Side-chain swaps in a minibinder against serine acetyltransferase

The target was serine acetyltransferase from the Terrabacteria group.

Target sequence: MIDSKLSLKECISIEKHLYKGIGYKGKIHSYITQCEVGKIVQYMQALRKDEYYSNIKRTPWAKLMNLIFRRKHNRLGIKLGINIPINTFGKGLLIYHSQGIVVHKNARCGEFCKLHGLNCIGNKGIESGSRNTPTIGDNLDLGVGAVIIGGLVLGNNIKVGANTLVCHSFSENDITLVGVPARVLNNNN

Starting binder sequence: VDPELVQILIMGIALLPKNLEKKANGEDDDDEDDEDNFDDDEIQDLIGVIPDLIEVLIEQANN

Predicted structure:
Amino acid sequence: MIDSKLSLKECISIEKHLYKGIGYKGKIHSYITQCEVGKIVQYMQALRKDEYYSNIKRTPWAKLMNLIFRRKHNRLGIKLGINIPINTFGKGLLIYHSQGIVVHKNARCGEFCKLHGLNCIGNKGIESGSRNTPTIGDNLDLGVGAVIIGGLVLGNNIKVGANTLVCHSFSENDITLVGVPARVLNNNN
Amino acid sequence: VDPELVQILIMGIALLPKNLEKKANGEDDDDEDDEDNFDDDEIQDLIGVIPDLIEVLIEQANN
């Protein structure tokens, strides 16, 4: 949860470094070329500033700043097809591709998660009136088209294969999930 | 009329000339630490906030 200037600066710095690893070449290059990775970095910074000003004491100044960065977060989100609510991911969120990413406001994901595109992390709809959403550990690697739905728990270092549907809990760490419905990838090959 | 919304509006109006002047001089915001130093998209959103706040205040006054 980003609730201090230090945590905001740290998160933005870490994420900017991660995006350089996948082709981000800075603000000026992004402005001139209008490249995808540059737009995603702008989205991430708007998301984190929206988080920060939402989480600190709500002075008139904080409310003004939150209006500005929430508008940017929302506007870029619609343009990129990315809907990631505030306070759903820890620091170091790496988004490889825009378009078709939807995360429920009550989802909770750890640090250094990776989203490859066409992902949903949300509830299962009506489940006995439940509003349960996923709780996921650190270092999730969510393959393109993978979906996680329901009031479930995932451990740390979970890799989810492309087009995999996760609808059950997997509390074990360091596993790979594949299939519809998801199962642990067999070590027997 | 909500006095806090009036205060937010006044703050937004005060920020706009400063940031438009920075943009005209080609000073893009490379310093992420400066809360009131906006990039082009953030200036656009600041411009958009001002009339929206005025509309809300007008609706409150006509309440």

Every structure and binding outcome described here was predicted by computation, and none was measured.

1. The first mutant combined the binder swaps L15Q, N19Q and E42Q. In the first helix, L15 lay against target W61 and N19 had no lasting partner; in the second, E42 formed salt bridges with target K49 and K72 and rested on F69 and K72. Predicted affinity was lower, so the starting design remained the current lead. The mutant could not be placed reliably on the target. Losing a nonpolar contact or a negative charge could each have been responsible.

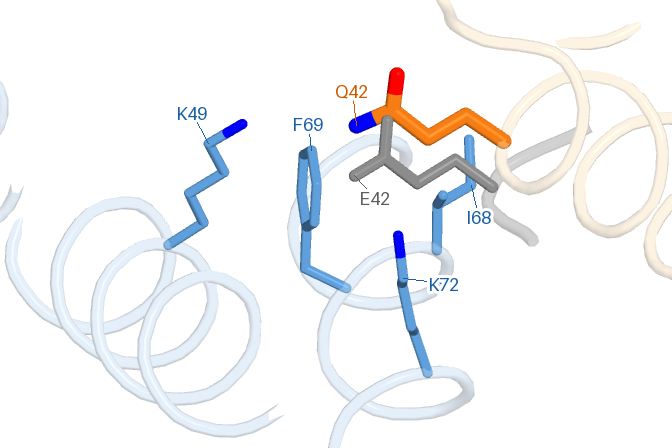
E42Q beside target K49, I68, F69 and K72, with the old side chain gray, the new one orange and target residues blue. These views use one predicted model apiece and draw its polar contacts as dashes; a bond that most other predictions lack is treated as absent in the text.

2. E4D, D41E and Q44I came together. Binder E4, in the first helix, touched target P60 and paired with K63. In the second helix, D41 leaned on target K72 and R75, holding the latter by a salt bridge and a backbone hydrogen bond, while Q44 had no regular contact. The modelled interaction got weaker, and no dependable binding geometry emerged. Both acids kept their charge, so altered reach or the added nonpolar side chain may have mattered.

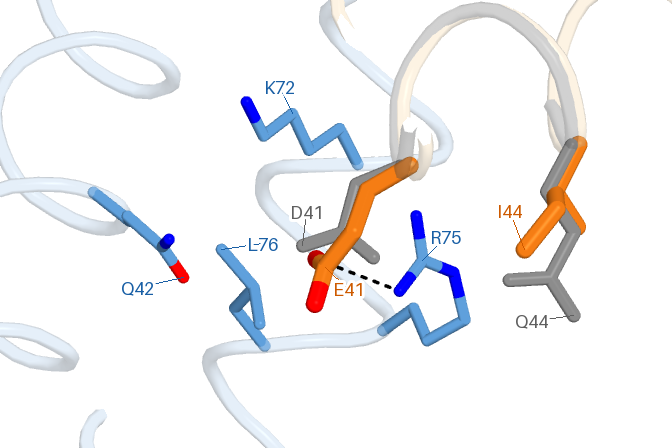
D41E and Q44I near target Q42, K72, R75 and L76.

3. I10Q replaced an isoleucine of the binder's first helix that made no consistent contact with the target. The swap was predicted to be harmless, though it was not kept. Glutamine found no partner either, suggesting that this position contributed little to recognition.

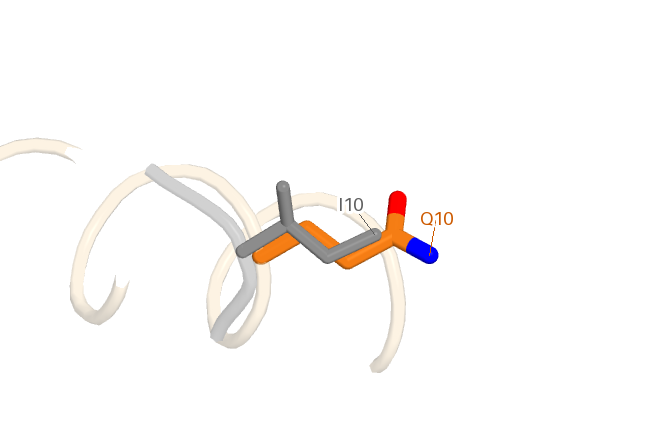
I10Q, with no target residue near enough to be shown.

4. The next mutant carried I8V, D36P and D41G. Binder I8, in the first helix, sat among target P60, K63 and L64; loop residue D36 lay on target W61; and D41 engaged target K72 and R75. Predicted affinity was much lower. With no trustworthy pose, the cause remained uncertain: valine offered less packing surface, proline could have constrained the loop, and glycine could have loosened the second helix.

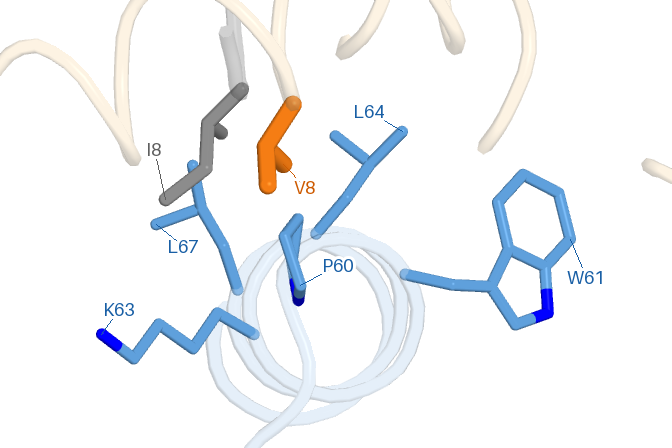
I8V among target P60, W61, K63, L64 and L67.

5. D40F exchanged an aspartate of the binder's second helix, which only grazed target Y31, for phenylalanine. This swap was predicted to be harmful. The binder's placement became uncertain, and the faint original contact did not explain why.

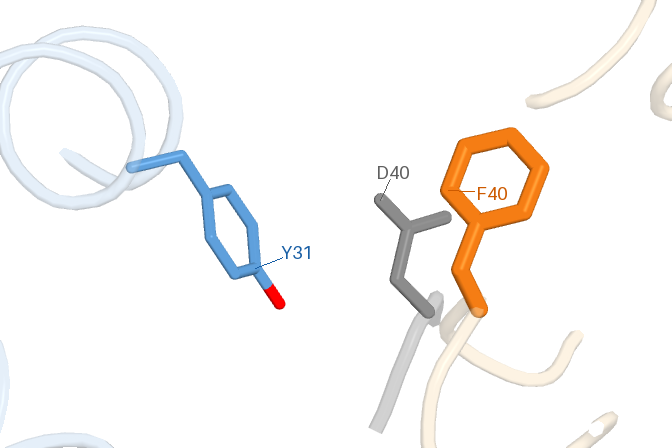
D40F next to target Y31.

6. D41S put a small neutral side chain where the binder's aspartate had touched target K72 and formed a salt bridge with R75. Predicted affinity was essentially unchanged, and the current lead stood. Serine made a hydrogen bond to target K72, which may have offset the loss of the R75 contacts.

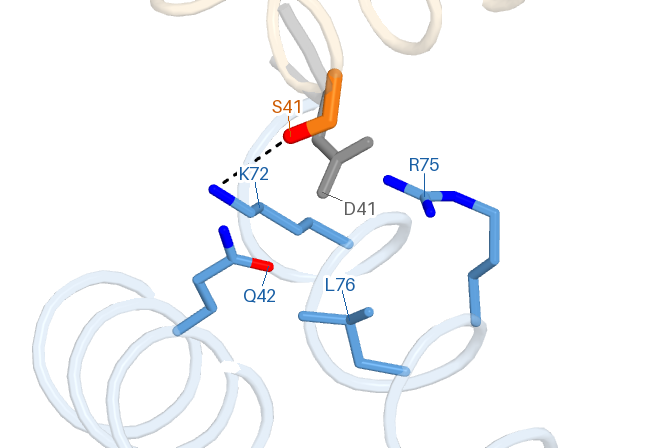
D41S with target Q42, K72, R75 and L76.

7. M11R changed a methionine in the binder's first helix that rested against target P60 and W61. The modelled interaction got much weaker. No convincing bound arrangement was found. The proline and tryptophan rings offered a largely nonpolar surface, which probably suited methionine but could not repay the cost of stripping water from a charged arginine.

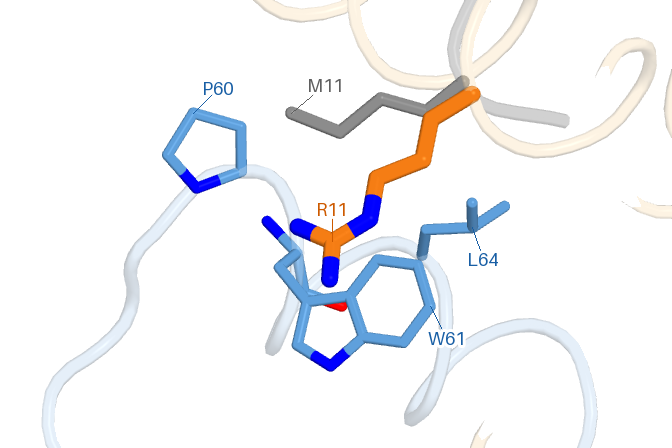
M11R near target P60, W61 and L64, with the mutant superimposed on the earlier design's pose.

8. E32Q neutralized a glutamate in the binder's loop that had paired with target K27. The swap was predicted to be harmless and was not carried forward. Glutamine held no steady contact, so the original salt bridge seemed dispensable, as ion pairs exposed to water often are.

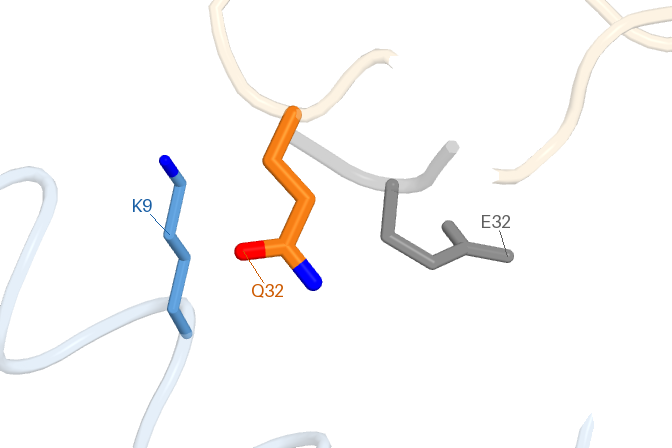
E32Q and target K9, with the old binder superimposed on the new pose.

9. P51V replaced a proline in the binder's second helix that had no persistent contact with the target. Predicted affinity was higher, and this mutant became the current lead. Valine had no steady partner either, but binder D45 gained a salt bridge to target R71, and binder V49 shifted from target R71 to I68. Binder E4 and D41 stopped packing against target P60 and K72, respectively. Proline interrupts helical hydrogen bonding, so its removal may have let the helix settle better against the target.

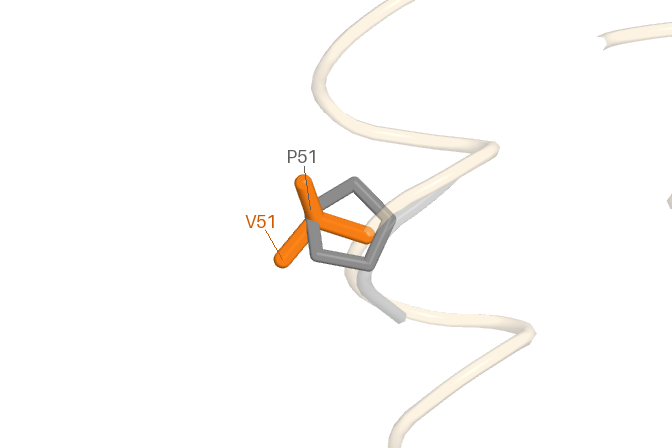
P51V, with no target residue within drawing distance.

10. I8V, E35D and D39E were made on the new lead. Binder I8 contacted target P60, K63 and L64. In the loop, E35 lay against target K5 and Y53, paired with K5 and hydrogen-bonded to Y53 and W61, while D39 bridged target K27 and K72. The combination was predicted to be very harmful. V8 lost K63, D35 lost the bond to W61, and E39 only brushed its lysines. Binder D33 and D36 also let go of target K9 and W61, although D41 gained contacts with target K72. Since all charges were preserved, side-chain size probably mattered, but no single swap could be blamed.

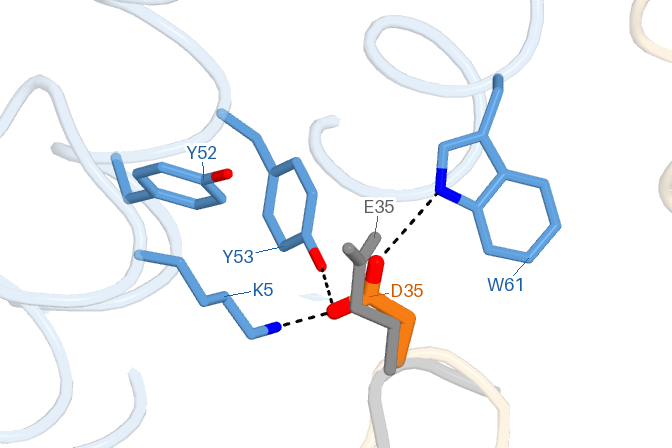
E35D among target K5, Y52, Y53 and W61.

11. E4A, D45N and D52A each neutralized a binder acid. E4 had paired with target K63; in the second helix, D45 had bridged target R71 and R75 and touched K72, and D52 had paired with R71. Predicted affinity was far lower. Neither alanine held a contact, while N45 kept its packing and hydrogen-bonded to R71. New salt bridges elsewhere, to target K49 and K72, apparently could not make up for the charge lost opposite this basic surface.

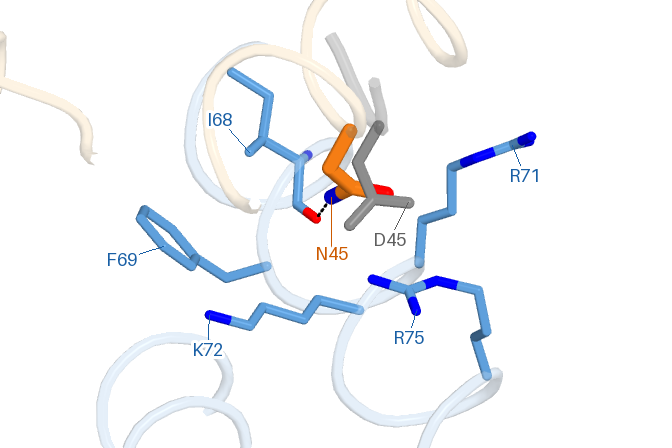
D45N facing target I68, F69, R71, K72 and R75.

12. G48E added an acid to the binder's second helix, where glycine had scarcely reached target R71. The modelled interaction stayed about as strong, and the swap was left behind. E48 formed a salt bridge with R71, while at target K72 binder D41 gained an ion pair and D45 lost its packing. R71 already had binder D45 and D52 as partners, so another acid may have added little.

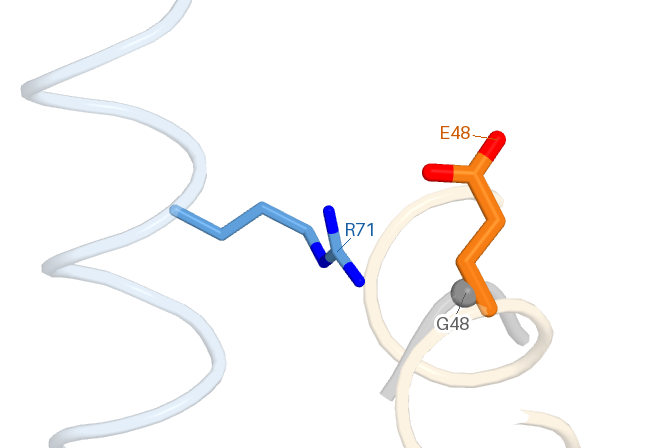
G48E beside target R71.

13. V49L enlarged a valine of the binder's second helix that nestled against target L67 and I68. The swap was predicted to be harmful. Leucine touched L67 and R71 but left I68. Binder D45 lost its bridge to R71 and I8 withdrew from target P60 and K63, although E42 gained a bridge to target K49. The extra bulk may have shifted the seating of both helices.

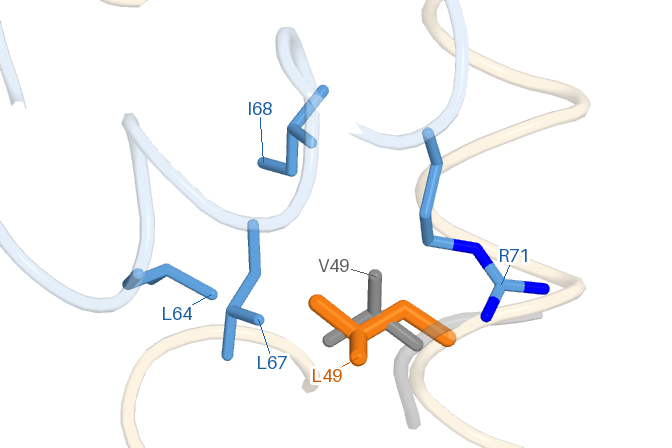
V49L against target L64, L67, I68 and R71.

14. V49I changed the same binder valine, on target L67 and I68, while keeping its branching near the backbone. Predicted affinity was lower than for the current lead. Isoleucine retained both partners and added target R71, and binder E42 reached target I68, so the contacts alone did not explain the result. Together with the leucine mutant, it suggested a site better suited to valine's size.

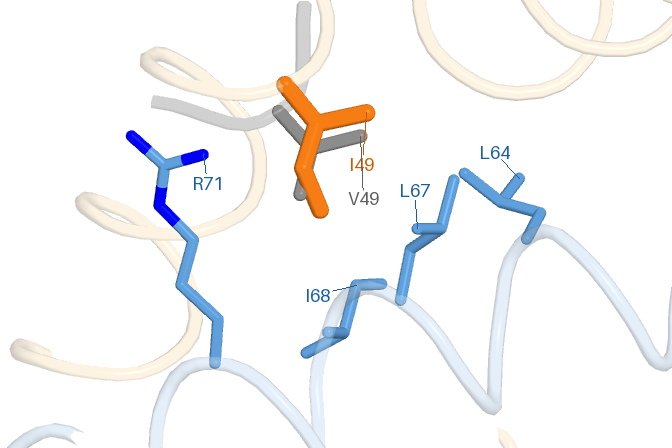
V49I against target L64, L67, I68 and R71.

15. E42D, L46F and D52E all lay in the binder's second helix. E42 had rested on target F69 and paired with K72, L46 had covered target I68, and D52 had paired with target R71. The modelled interaction became much weaker, and the complex could not be modelled with confidence. Crowding by the phenylalanine ring was a plausible cause, but it could not be separated from the altered reach of the acids.

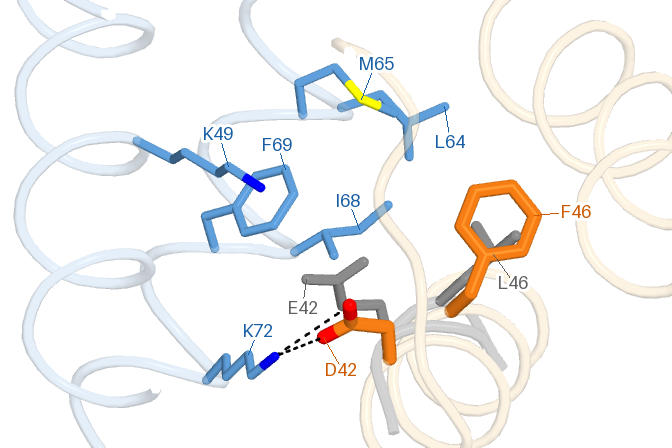
E42D and L46F near target K49, L64, M65, I68, F69 and K72.

16. F38L replaced a phenylalanine in the binder's loop that lay across target M65, I68 and F69. The swap was predicted to be helpful and joined P51V in the current lead. Leucine only skimmed the same patch; binder D41 gained a salt bridge to target K72, and E35 lost its hydrogen bond to target Y53. These contacts gave no clear explanation, though a smaller side chain may have eased the fit of the loop.

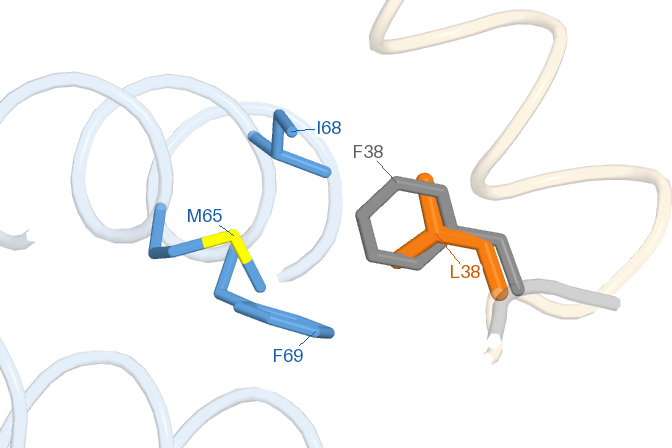
F38L over target M65, I68 and F69.

17. P17A, D40F and E42D were introduced together. Binder P17, in the first helix, had no regular partner, D40 lightly touched target Y31, and E42 engaged target F69 and K72. Predicted affinity was higher, and all three swaps were kept. A17 and F40 made no lasting contacts, D42 retained F69 and the salt bridge to K72, and binder D41 took over the packing against that lysine. Removing a helical proline may again have helped, but no mutant isolated that swap. D40F had been predicted to be harmful alone in the starting design, so its cost was presumably outweighed or dependent on context.

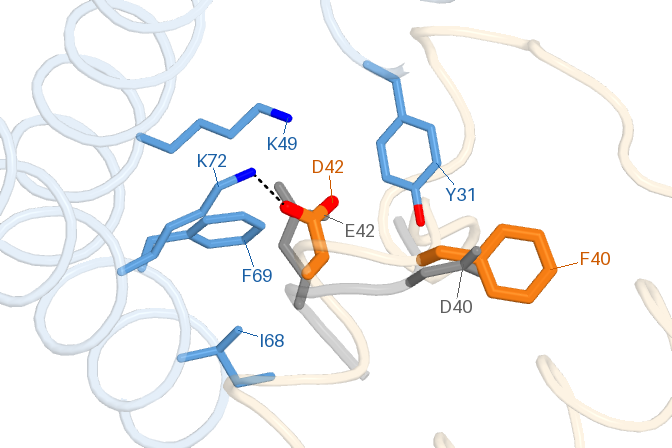
E42D and D40F with target Y31, K49, I68, F69 and K72.

The best design overall carried P17A, F38L, D40F, E42D and P51V. Its predicted affinity was far higher than that of the starting design, and its interface was modelled with confidence.

Final binder sequence: VDPELVQILIMGIALLAKNLEKKANGEDDDDEDDEDNLDFDDIQDLIGVIVDLIEVLIEQANN

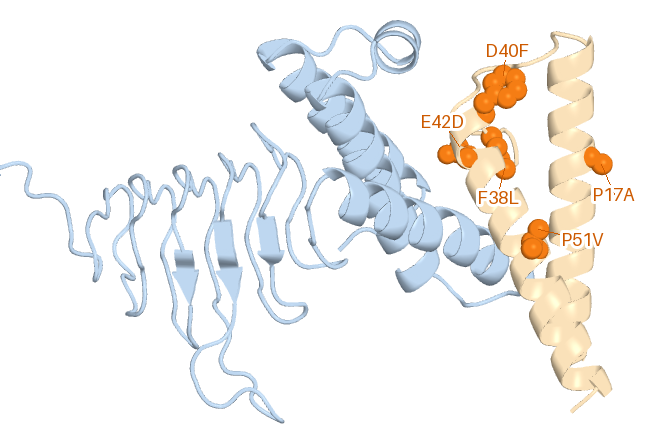
The whole final complex, with the target pale blue, the binder pale orange and the side chains that differ from the start as orange spheres.

The predictions favored a binder that met the target's nonpolar patches with moderately sized hydrophobic side chains. In the first helix, I8, M11 and L15 covered target P60, W61 and L64, with Q7 also on P60. In the second, L46 and V49 covered target L67 and I68. Valine was preferred to larger residues at binder position 49, and leucine to phenylalanine at loop position 38.

Around those patches, the predictions favored acids facing the target's lysines and arginines. Binder E4 paired with target K63, loop residues D33, E35 and D39 with target K9, K5 and K27, and the row of D41, D42, D45 and D52 with target R71, K72 and R75. Binder E35 also hydrogen-bonded to target W61. Some charges were dispensable, since binder position 32 tolerated glutamine and position 41 serine, and an extra acid at 48 brought no gain.

Away from the contact surface, the predictions favored replacing helical proline at binder position 51, and possibly at 17. They argued against arginine at 11, added bulk at 49, and neutralizing 4, 45 and 52 together. They also gave reason for caution with seemingly conservative swaps, because changing side-chain length at 8, 35 and 39 together greatly lowered predicted affinity with every charge intact.